# Reading an antibody interface on a winged helix-turn-helix protein

The starting design is an antibody Fv that sits across helices and a connecting loop of its target, a winged helix-turn-helix domain-containing protein from Bacteroidales. All structures and binding outcomes here are computed predictions, not laboratory measurements.

Target sequence: MDKEQIGELAGIIWRTLNEKGKLSFEALLHETMLDSESVSTAIGWLAREDKIRFDEQNGITAFYVYHERYY

Starting design: VH: EVQLVESGGGLVQPGGSLRLSCVASGFDIEDYTMNWVRQAPGKGLEWLSYIYPNKNLQYYADSVKGRFTISRDNAKNSMYLQMNSLRAEDTAVYYCVRLLRQDVGDVYYYYFDSWGQGTLVTVSS VL: DIVMTQSPLSLPVTPGEPASISCRSSQSLLVDGNNYLDWYLQKPGQSPQLLIYLASERFSGVPDRFSGSGSGTDFTLKISRVEAEDVGVYYCMQHSAPLTFGQGTRLEIK

Predicted starting complex, target first:
Amino acid sequence: MDKEQIGELAGIIWRTLNEKGKLSFEALLHETMLDSESVSTAIGWLAREDKIRFDEQNGITAFYVYHERYY
Amino acid sequence: EVQLVESGGGLVQPGGSLRLSCVASGFDIEDYTMNWVRQAPGKGLEWLSYIYPNKNLQYYADSVKGRFTISRDNAKNSMYLQMNSLRAEDTAVYYCVRLLRQDVGDVYYYYFDSWGQGTLVTVSS
Amino acid sequence: DIVMTQSPLSLPVTPGEPASISCRSSQSLLVDGNNYLDWYLQKPGQSPQLLIYLASERFSGVPDRFSGSGSGTDFTLKISRVEAEDVGVYYCMQHSAPLTFGQGTRLEIK
């Protein structure tokens, strides 16, 4: 797996979260048909680039795209 | 009309190689996740591999990982399966299959909507 | 890999009678309220065709005598009245990569 593939994976995950909202890791596997390694890698990339946020409820971590709001 | 036509099957010795082809018509292959699924004689279905649309991303079942390579040529509207280090247990009918994504309420759902007729690979001494 | 186990493997049925096929997964297929389980039918000499998706939803054009039920690890396909055209091999399939199928249930008219 190289940087170009990681960028493509990150794009897939970001768009899925942007379209479907907050999703758990397992939900992302089914929403994208990607394997666990690919989803983990994309999440790591997006987290490092500050493109997604983590939320934890009842021991389950979910991910979402944050958007700046104008007030 | 959506159609998928496999070719390239035949008789090969153990340790040998074959390249299967799948030609699509009625849709652009680059827009869909494309799959190979096989069925050994008198046995059930086994998913082998898929390739993502407009990406060079591929996934493989453990039974074929490292021996089989899926690829596509969008200009020819075709998908391929390069099979190396073939074994007797690789004897099967090989299907080219399109995976359709559908928005079914709150989720994306994927299913195999179009199958080719299959091409027979026989691995025998 | 998630192992899918079907029973029975062979199912002779009298025309007009009901049929029931069981599928069990080695792990729960329930994710956020959705069961990621499909049923396919492979008629003699044909490629497989989708019958049921999301455990219970009939695919377009599938007769209403076919129904799917179950959740988690235990799933059932039922045919309320078997017709001659229903002969073939029925497969359940789960959606986590690597995708896996059950062994198949051969339905025959006796």
């Amino acid at each position: 797996m190289d940087k170009e593939q990681i960028g493509e994976l990150a794009g897939i995950i970001w768009r899925t979260l942007n379209e479907k909202g907050k999703l758990s890791f397992e939900a992302l596997l089914h929403e994208t048909m990607l394997d666990s390694e690919s989803v983990s890698t994309a999440i790591g990339w997006l987290a490092r680039e500050d493109k997604i946020r983590f939320d934890e409820q009842n021991g389950i971590t979910a991910f979402y795209v944050y958007h700046e709001r104008y007030y | 009309e959506v159609q998928l036509v496999e070719s390239g099957g035949g008789l090969v010795q153990p340790g040998g190689s074959l390249r299967l082809s799948c030609v699509a018509s009625g849709f652009d292959i680059e827009d869909y996740t494309m799959n190979w699924v096989r069925q050994a004689p008198g046995k059930g279905l086994e998913w082998l591999s898929y390739i993502y649309p407009n990406k060079n991303l591929q996934y493989y079942a453990d039974s074929v990982k490292g021996r089989f390579t899926i690829s596509r040529d969008n200009a020819k509207n075709s998908m391929y399966l390069q099979m190396n280090s073939l074994r007797a247990e690789d004897t099967a009918v090989y299907y080219c299959v399109r995976l359709l994504r559908q928005d079914v309420g709150d989720v994306y759902y994927y299913y195999f909507d179009s199958w080719g007729q299959g091409t027979l690979v026989t691995v025998s001494s | 890999d998630i192992v899918m186990t079907q029973s029975p493997l062979s199912l002779p049925v009298t025309p007009g009678e009901p049929a029931s096929i069981s599928c069990r997964s080695s792990q729960s297929l329930l994710v956020d309220g959705n069961n990621y389980l499909d049923w396919y039918l492979q008629k003699p000499g044909q490629s497989p065709q989708l019958l049921i998706y999301l455990a219970s939803e009939r695919f377009s054009g599938v007769p209403d005598r076919f129904s799917g039920s179950g959740s988690g690890t235990d799933f059932t396909l039922k045919i309320s009245r078997v017709e001659a055209e229903d002969v073939g091999v029925y497969y359940c399939m789960q959606h986590s990569a690597p995708l896996t199928f059950g062994q198949g249930t051969r339905l025959e008219i006796k």

Numbering runs sequentially along each chain. Heavy-chain CDR-H2 faces the target from Q5 to I12 and from T32 to S38, while CDR-H3 reaches target E19, K20 and E31 through M33. The light chain meets target E26, A27, H30 and M33. Each variant is made from the running best, initially this design, and compared with it.

## Light-chain Y36T

Problem: What happens when light-chain Y36, in CDR-L1, becomes threonine?

Solution: Computed binding goes down, and the swap is dropped. Both side chains rest against target H30, but threonine probably offers the histidine less surface than a flat aromatic ring does.

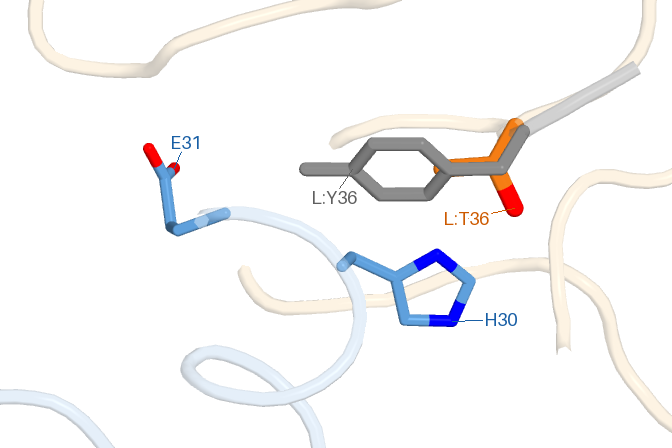
Light-chain Y36T is shown with the old side chain in gray, the new one in orange, and target H30 and E31 in blue. Each close-up shows one of several predicted models, with close polar atoms joined by dashes; only those that persist from model to model count as bonds in the text.

## Heavy-chain D106E

Problem: Does it matter if heavy-chain D106, in CDR-H3, lengthens to glutamate?

Solution: Computed binding is about the same, so the running best stands. Either acid only grazes target K20 and E31, and the extra reach finds no firmer contact.

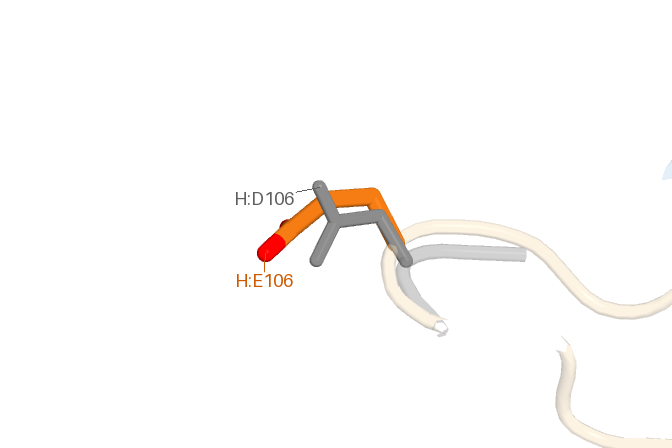
Heavy-chain D106E is seen close up.

## Light-chain L99F

Problem: How does phenylalanine fare in place of light-chain L99, in CDR-L3?

Solution: The swap is computed to be unfavorable and is left behind. Like leucine, phenylalanine lies against target M33, but elsewhere the backbone of heavy-chain N56 loses its hydrogen bond to target Q5. The larger ring may shift how the antibody sits.

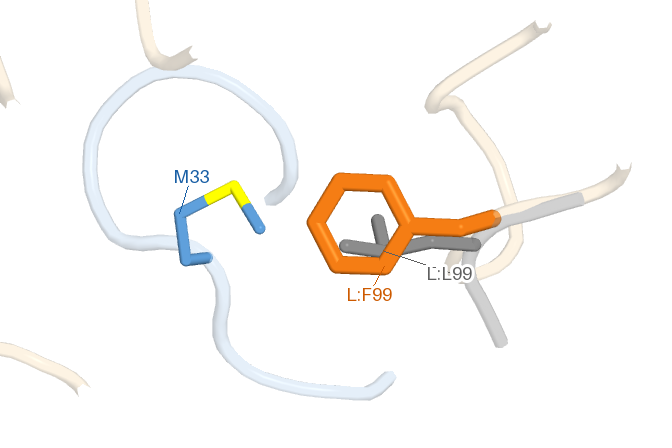
Light-chain L99F appears beside target M33.

## Heavy-chain Y52V

Problem: What follows from changing heavy-chain Y52, in CDR-H2, to valine?

Solution: This is predicted to weaken binding, so tyrosine stays. Tyrosine touches target I12 and L34 and hydrogen-bonds to the backbone of target T32, whereas the short, nonpolar valine makes no lasting contact. A new salt bridge between heavy-chain K55 and target E4 apparently cannot make up the loss.

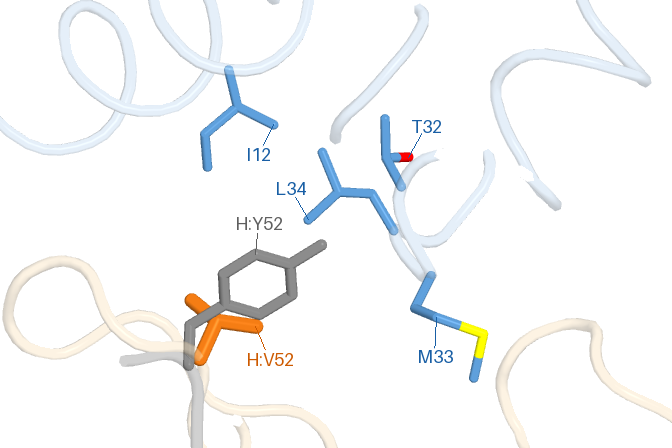
Heavy-chain Y52V is drawn with target I12, T32, M33 and L34.

## Heavy-chain Y50V

Problem: And what does valine do in place of nearby heavy-chain Y50?

Solution: The variant is roughly level by the score and is not adopted. Valine loses touch with the target, giving up tyrosine's hydrogen bond to the backbone of target M33. Heavy-chain Y52 now bonds to that backbone instead of target T32, and heavy-chain N56 settles against target Q5, though heavy-chain Y52 and K55 come away from target I12 and E8, respectively. This rearrangement may explain why the loss is tolerated.

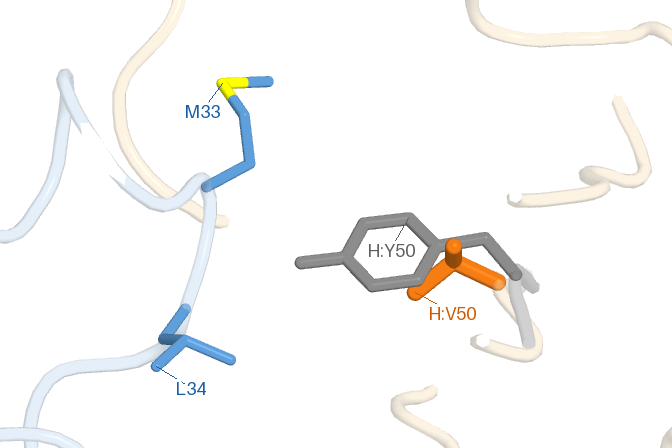
Heavy-chain Y50V is shown with target M33 and L34.

## Light-chain S96A

Problem: What if light-chain S96, in CDR-L3, becomes alanine?

Solution: Computed binding hardly moves, and serine remains. Without the hydroxyl, the hydrogen bond to target H30 gives way to a glancing contact, which suggests that this bond contributes little.

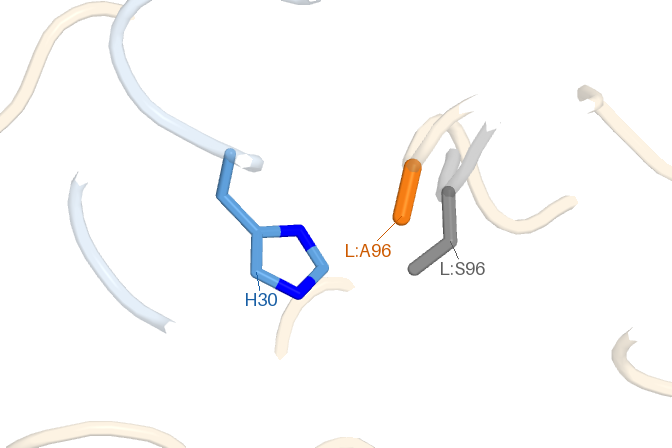
Light-chain S96A appears with target H30.

## Light-chain Y36N

Problem: How does asparagine compare with tyrosine at light-chain position 36?

Solution: It is inferior by the score, and the starting design stands. Asparagine stays against target H30 and adds a hydrogen bond to it, while light-chain S96 loses its own. As with threonine, a small polar group seems a poor substitute for the ring.

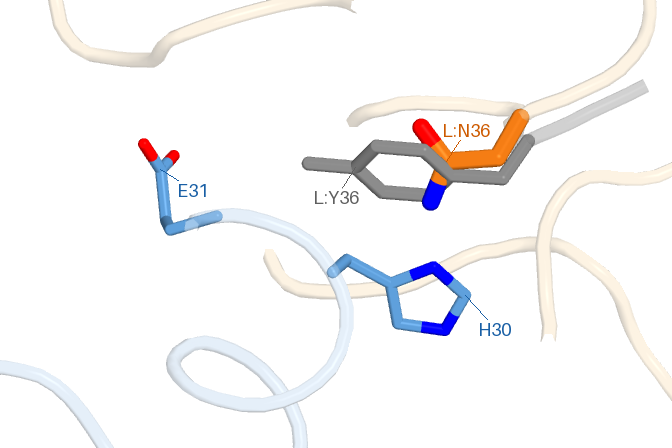
Light-chain Y36N is drawn with target H30 and E31.

## Heavy-chain L99D

Problem: What comes of replacing heavy-chain L99, in CDR-H3, with aspartate?

Solution: Computed binding goes down, so leucine is kept. Leucine nestles against target M33, which aspartate only brushes, and a charge is probably costly beside that nonpolar side chain. Heavy-chain Y50 and light-chain H95 pick up packing with the methionine, but heavy-chain L57 leaves target Q5 and light-chain S96 loses its bond to target H30.

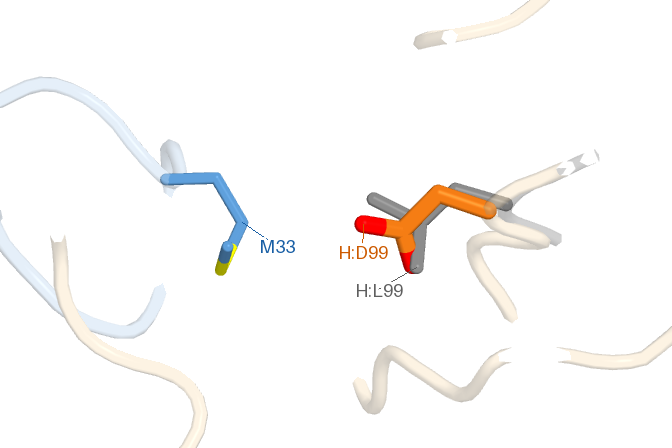
Heavy-chain L99D is shown beside target M33.

## Heavy-chain D106T

Problem: What happens when heavy-chain D106 becomes uncharged threonine?

Solution: The swap is computed to be about neutral and is not carried forward. Threonine, like aspartate, only skims target K20 and E31. Together with the glutamate variant, this suggests that neither charge nor length matters much here.

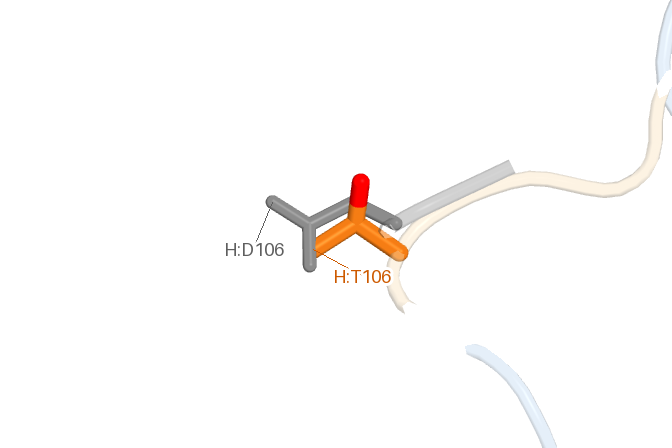
Heavy-chain D106T is viewed at close range.

## Light-chain A97L

Problem: How does the design respond to leucine in place of light-chain A97, in CDR-L3?

Solution: Computed binding goes up by a large margin, and this variant becomes the running best. Alanine scarcely reaches target D35, whereas leucine fits against both L34 and D35, plausibly filling unused space with nonpolar surface. The gain comes even though light-chain S96 loses its bond to target H30 and light-chain L99 no longer rests on target M33.

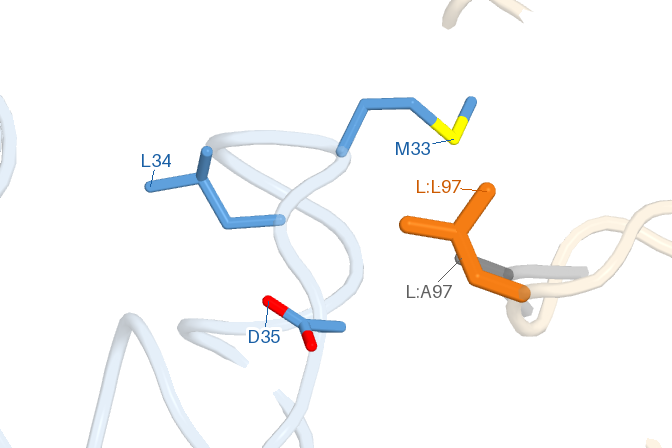
Light-chain A97L appears with target M33, L34 and D35.

## Light-chain Y36K

Problem: With light-chain A97L in place, what does lysine do instead of light-chain Y36?

Solution: It is predicted to weaken binding greatly and is discarded. Lysine still lies against target H30, but heavy-chain N56 and L57 lose contacts with target Q5, as does heavy-chain Y110 with target T32. Heavy-chain Y59 gains contacts with target L34 and S38, and light-chain V31 with target H30. A flexible, charged side chain may seat the antibody less well than the ring.

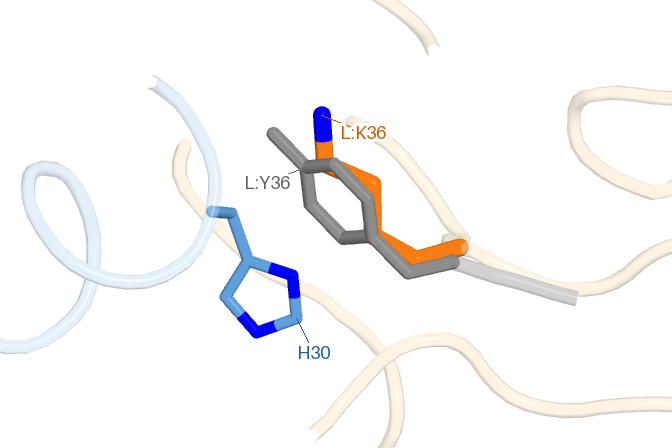
Light-chain Y36K is drawn beside target H30.

## Heavy-chain L99F

Problem: What if heavy-chain L99 becomes phenylalanine?

Solution: The swap is computed to be unfavorable, leaving the running best unchanged. Both residues press against target M33, so the contacts do not explain the result. Taken with aspartate, it suggests a preference for leucine's shape as well as its nonpolar character.

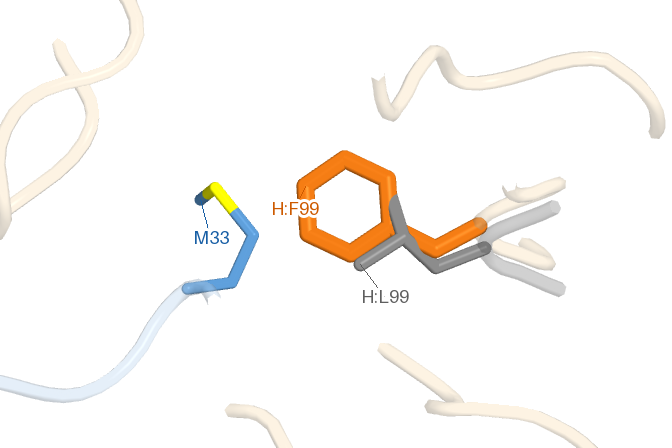
Heavy-chain L99F is shown with target M33.

## Heavy-chain K55I

Problem: How does isoleucine fare in place of heavy-chain K55, in CDR-H2?

Solution: It is predicted to strengthen binding and joins light-chain A97L in the running best. Lysine rests against target E8 but holds its positive charge near target R15. Isoleucine keeps the E8 contact without that charge. Relief of repulsion is the likely benefit, apparently outweighing the packing that heavy-chain L57 loses with target Q5 and L9.

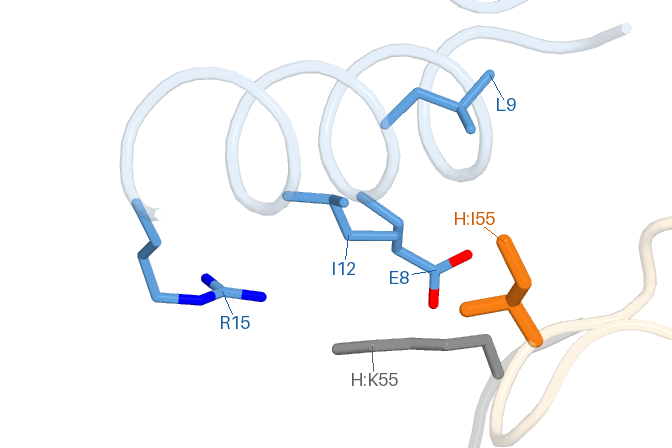
Heavy-chain K55I appears with target E8, L9, I12 and R15.

## Heavy-chain V107I

Problem: What follows when heavy-chain V107, in CDR-H3, becomes isoleucine?

Solution: Computed binding is essentially unchanged, so valine stays. Valine sits against target E31, while isoleucine, despite its extra carbon, makes only faint contact with target K20 and E31.

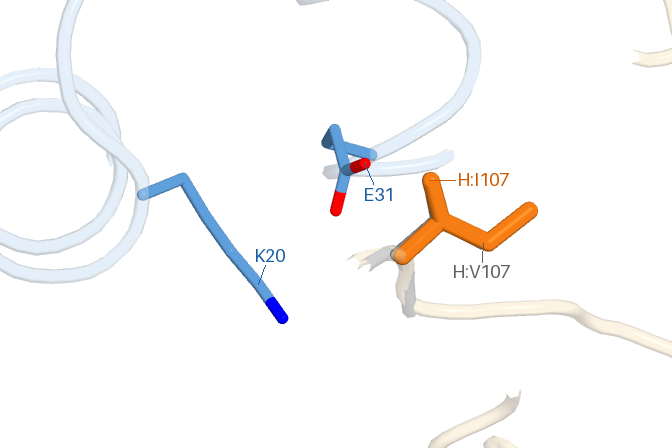
Heavy-chain V107I is drawn with target K20 and E31.

## Light-chain Y36R

Problem: What does arginine do in place of light-chain Y36?

Solution: The variant is far inferior by the score and is set aside. Arginine keeps the contact with target H30 and adds a salt bridge to target E31, while heavy-chain Y59 gains contacts with target L34, D35 and S38. However, heavy-chain D106 loses a backbone hydrogen bond to target K20, and heavy-chain Y110 comes away from target T32. The new charge pair seems unable to repay the missing ring and the disturbance to CDR-H3.

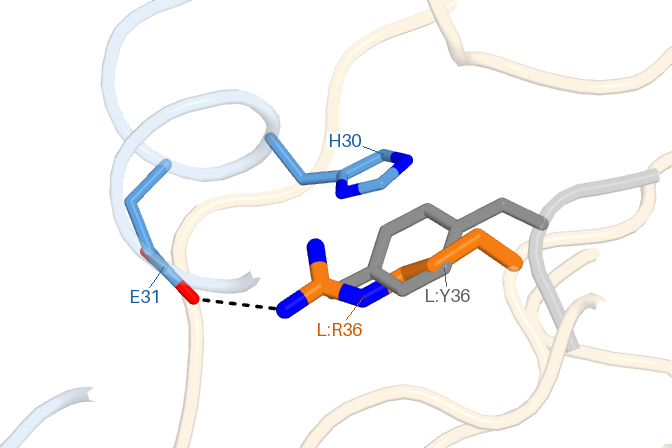
Light-chain Y36R is shown with target H30 and E31.

## Light-chain A97L + heavy-chain K55I

The overall best design carries light-chain A97L + heavy-chain K55I. It is far superior to the start by the score, and its interface is predicted with confidence.

Final design: VH: EVQLVESGGGLVQPGGSLRLSCVASGFDIEDYTMNWVRQAPGKGLEWLSYIYPNINLQYYADSVKGRFTISRDNAKNSMYLQMNSLRAEDTAVYYCVRLLRQDVGDVYYYYFDSWGQGTLVTVSS VL: DIVMTQSPLSLPVTPGEPASISCRSSQSLLVDGNNYLDWYLQKPGQSPQLLIYLASERFSGVPDRFSGSGSGTDFTLKISRVEAEDVGVYYCMQHSLPLTFGQGTRLEIK

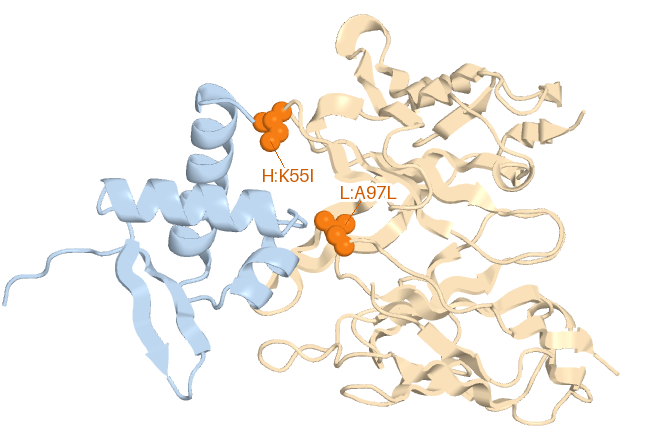
The whole final complex shows the target in pale blue, the binder in pale orange, and light-chain A97L + heavy-chain K55I as orange spheres.

What, then, does this target want from a binder? The predictions favor well-fitted nonpolar side chains around the target loop from M33 to D35: leucine at light-chain 97 and at heavy-chain 99, supported by the ring and hydrogen bond of heavy-chain Y52. They favor tyrosine at light-chain 36, against target H30, and uncharged isoleucine at heavy-chain 55, near target R15. Heavy-chain Y108 and Y110 also carry the modelled interface, covering target E19, K20 and E31 through M33, though no variant tests them.

The swaps tried at heavy-chain 50, 106 and 107 and light-chain 96 make little computed difference. The predictions argue against small polar or positively charged residues at light-chain 36, valine at heavy-chain 52, aspartate at heavy-chain 99, and phenylalanine at position 99 of either chain. On this surface, they favor a side chain that fits over one that merely adds a hydrogen bond or salt bridge.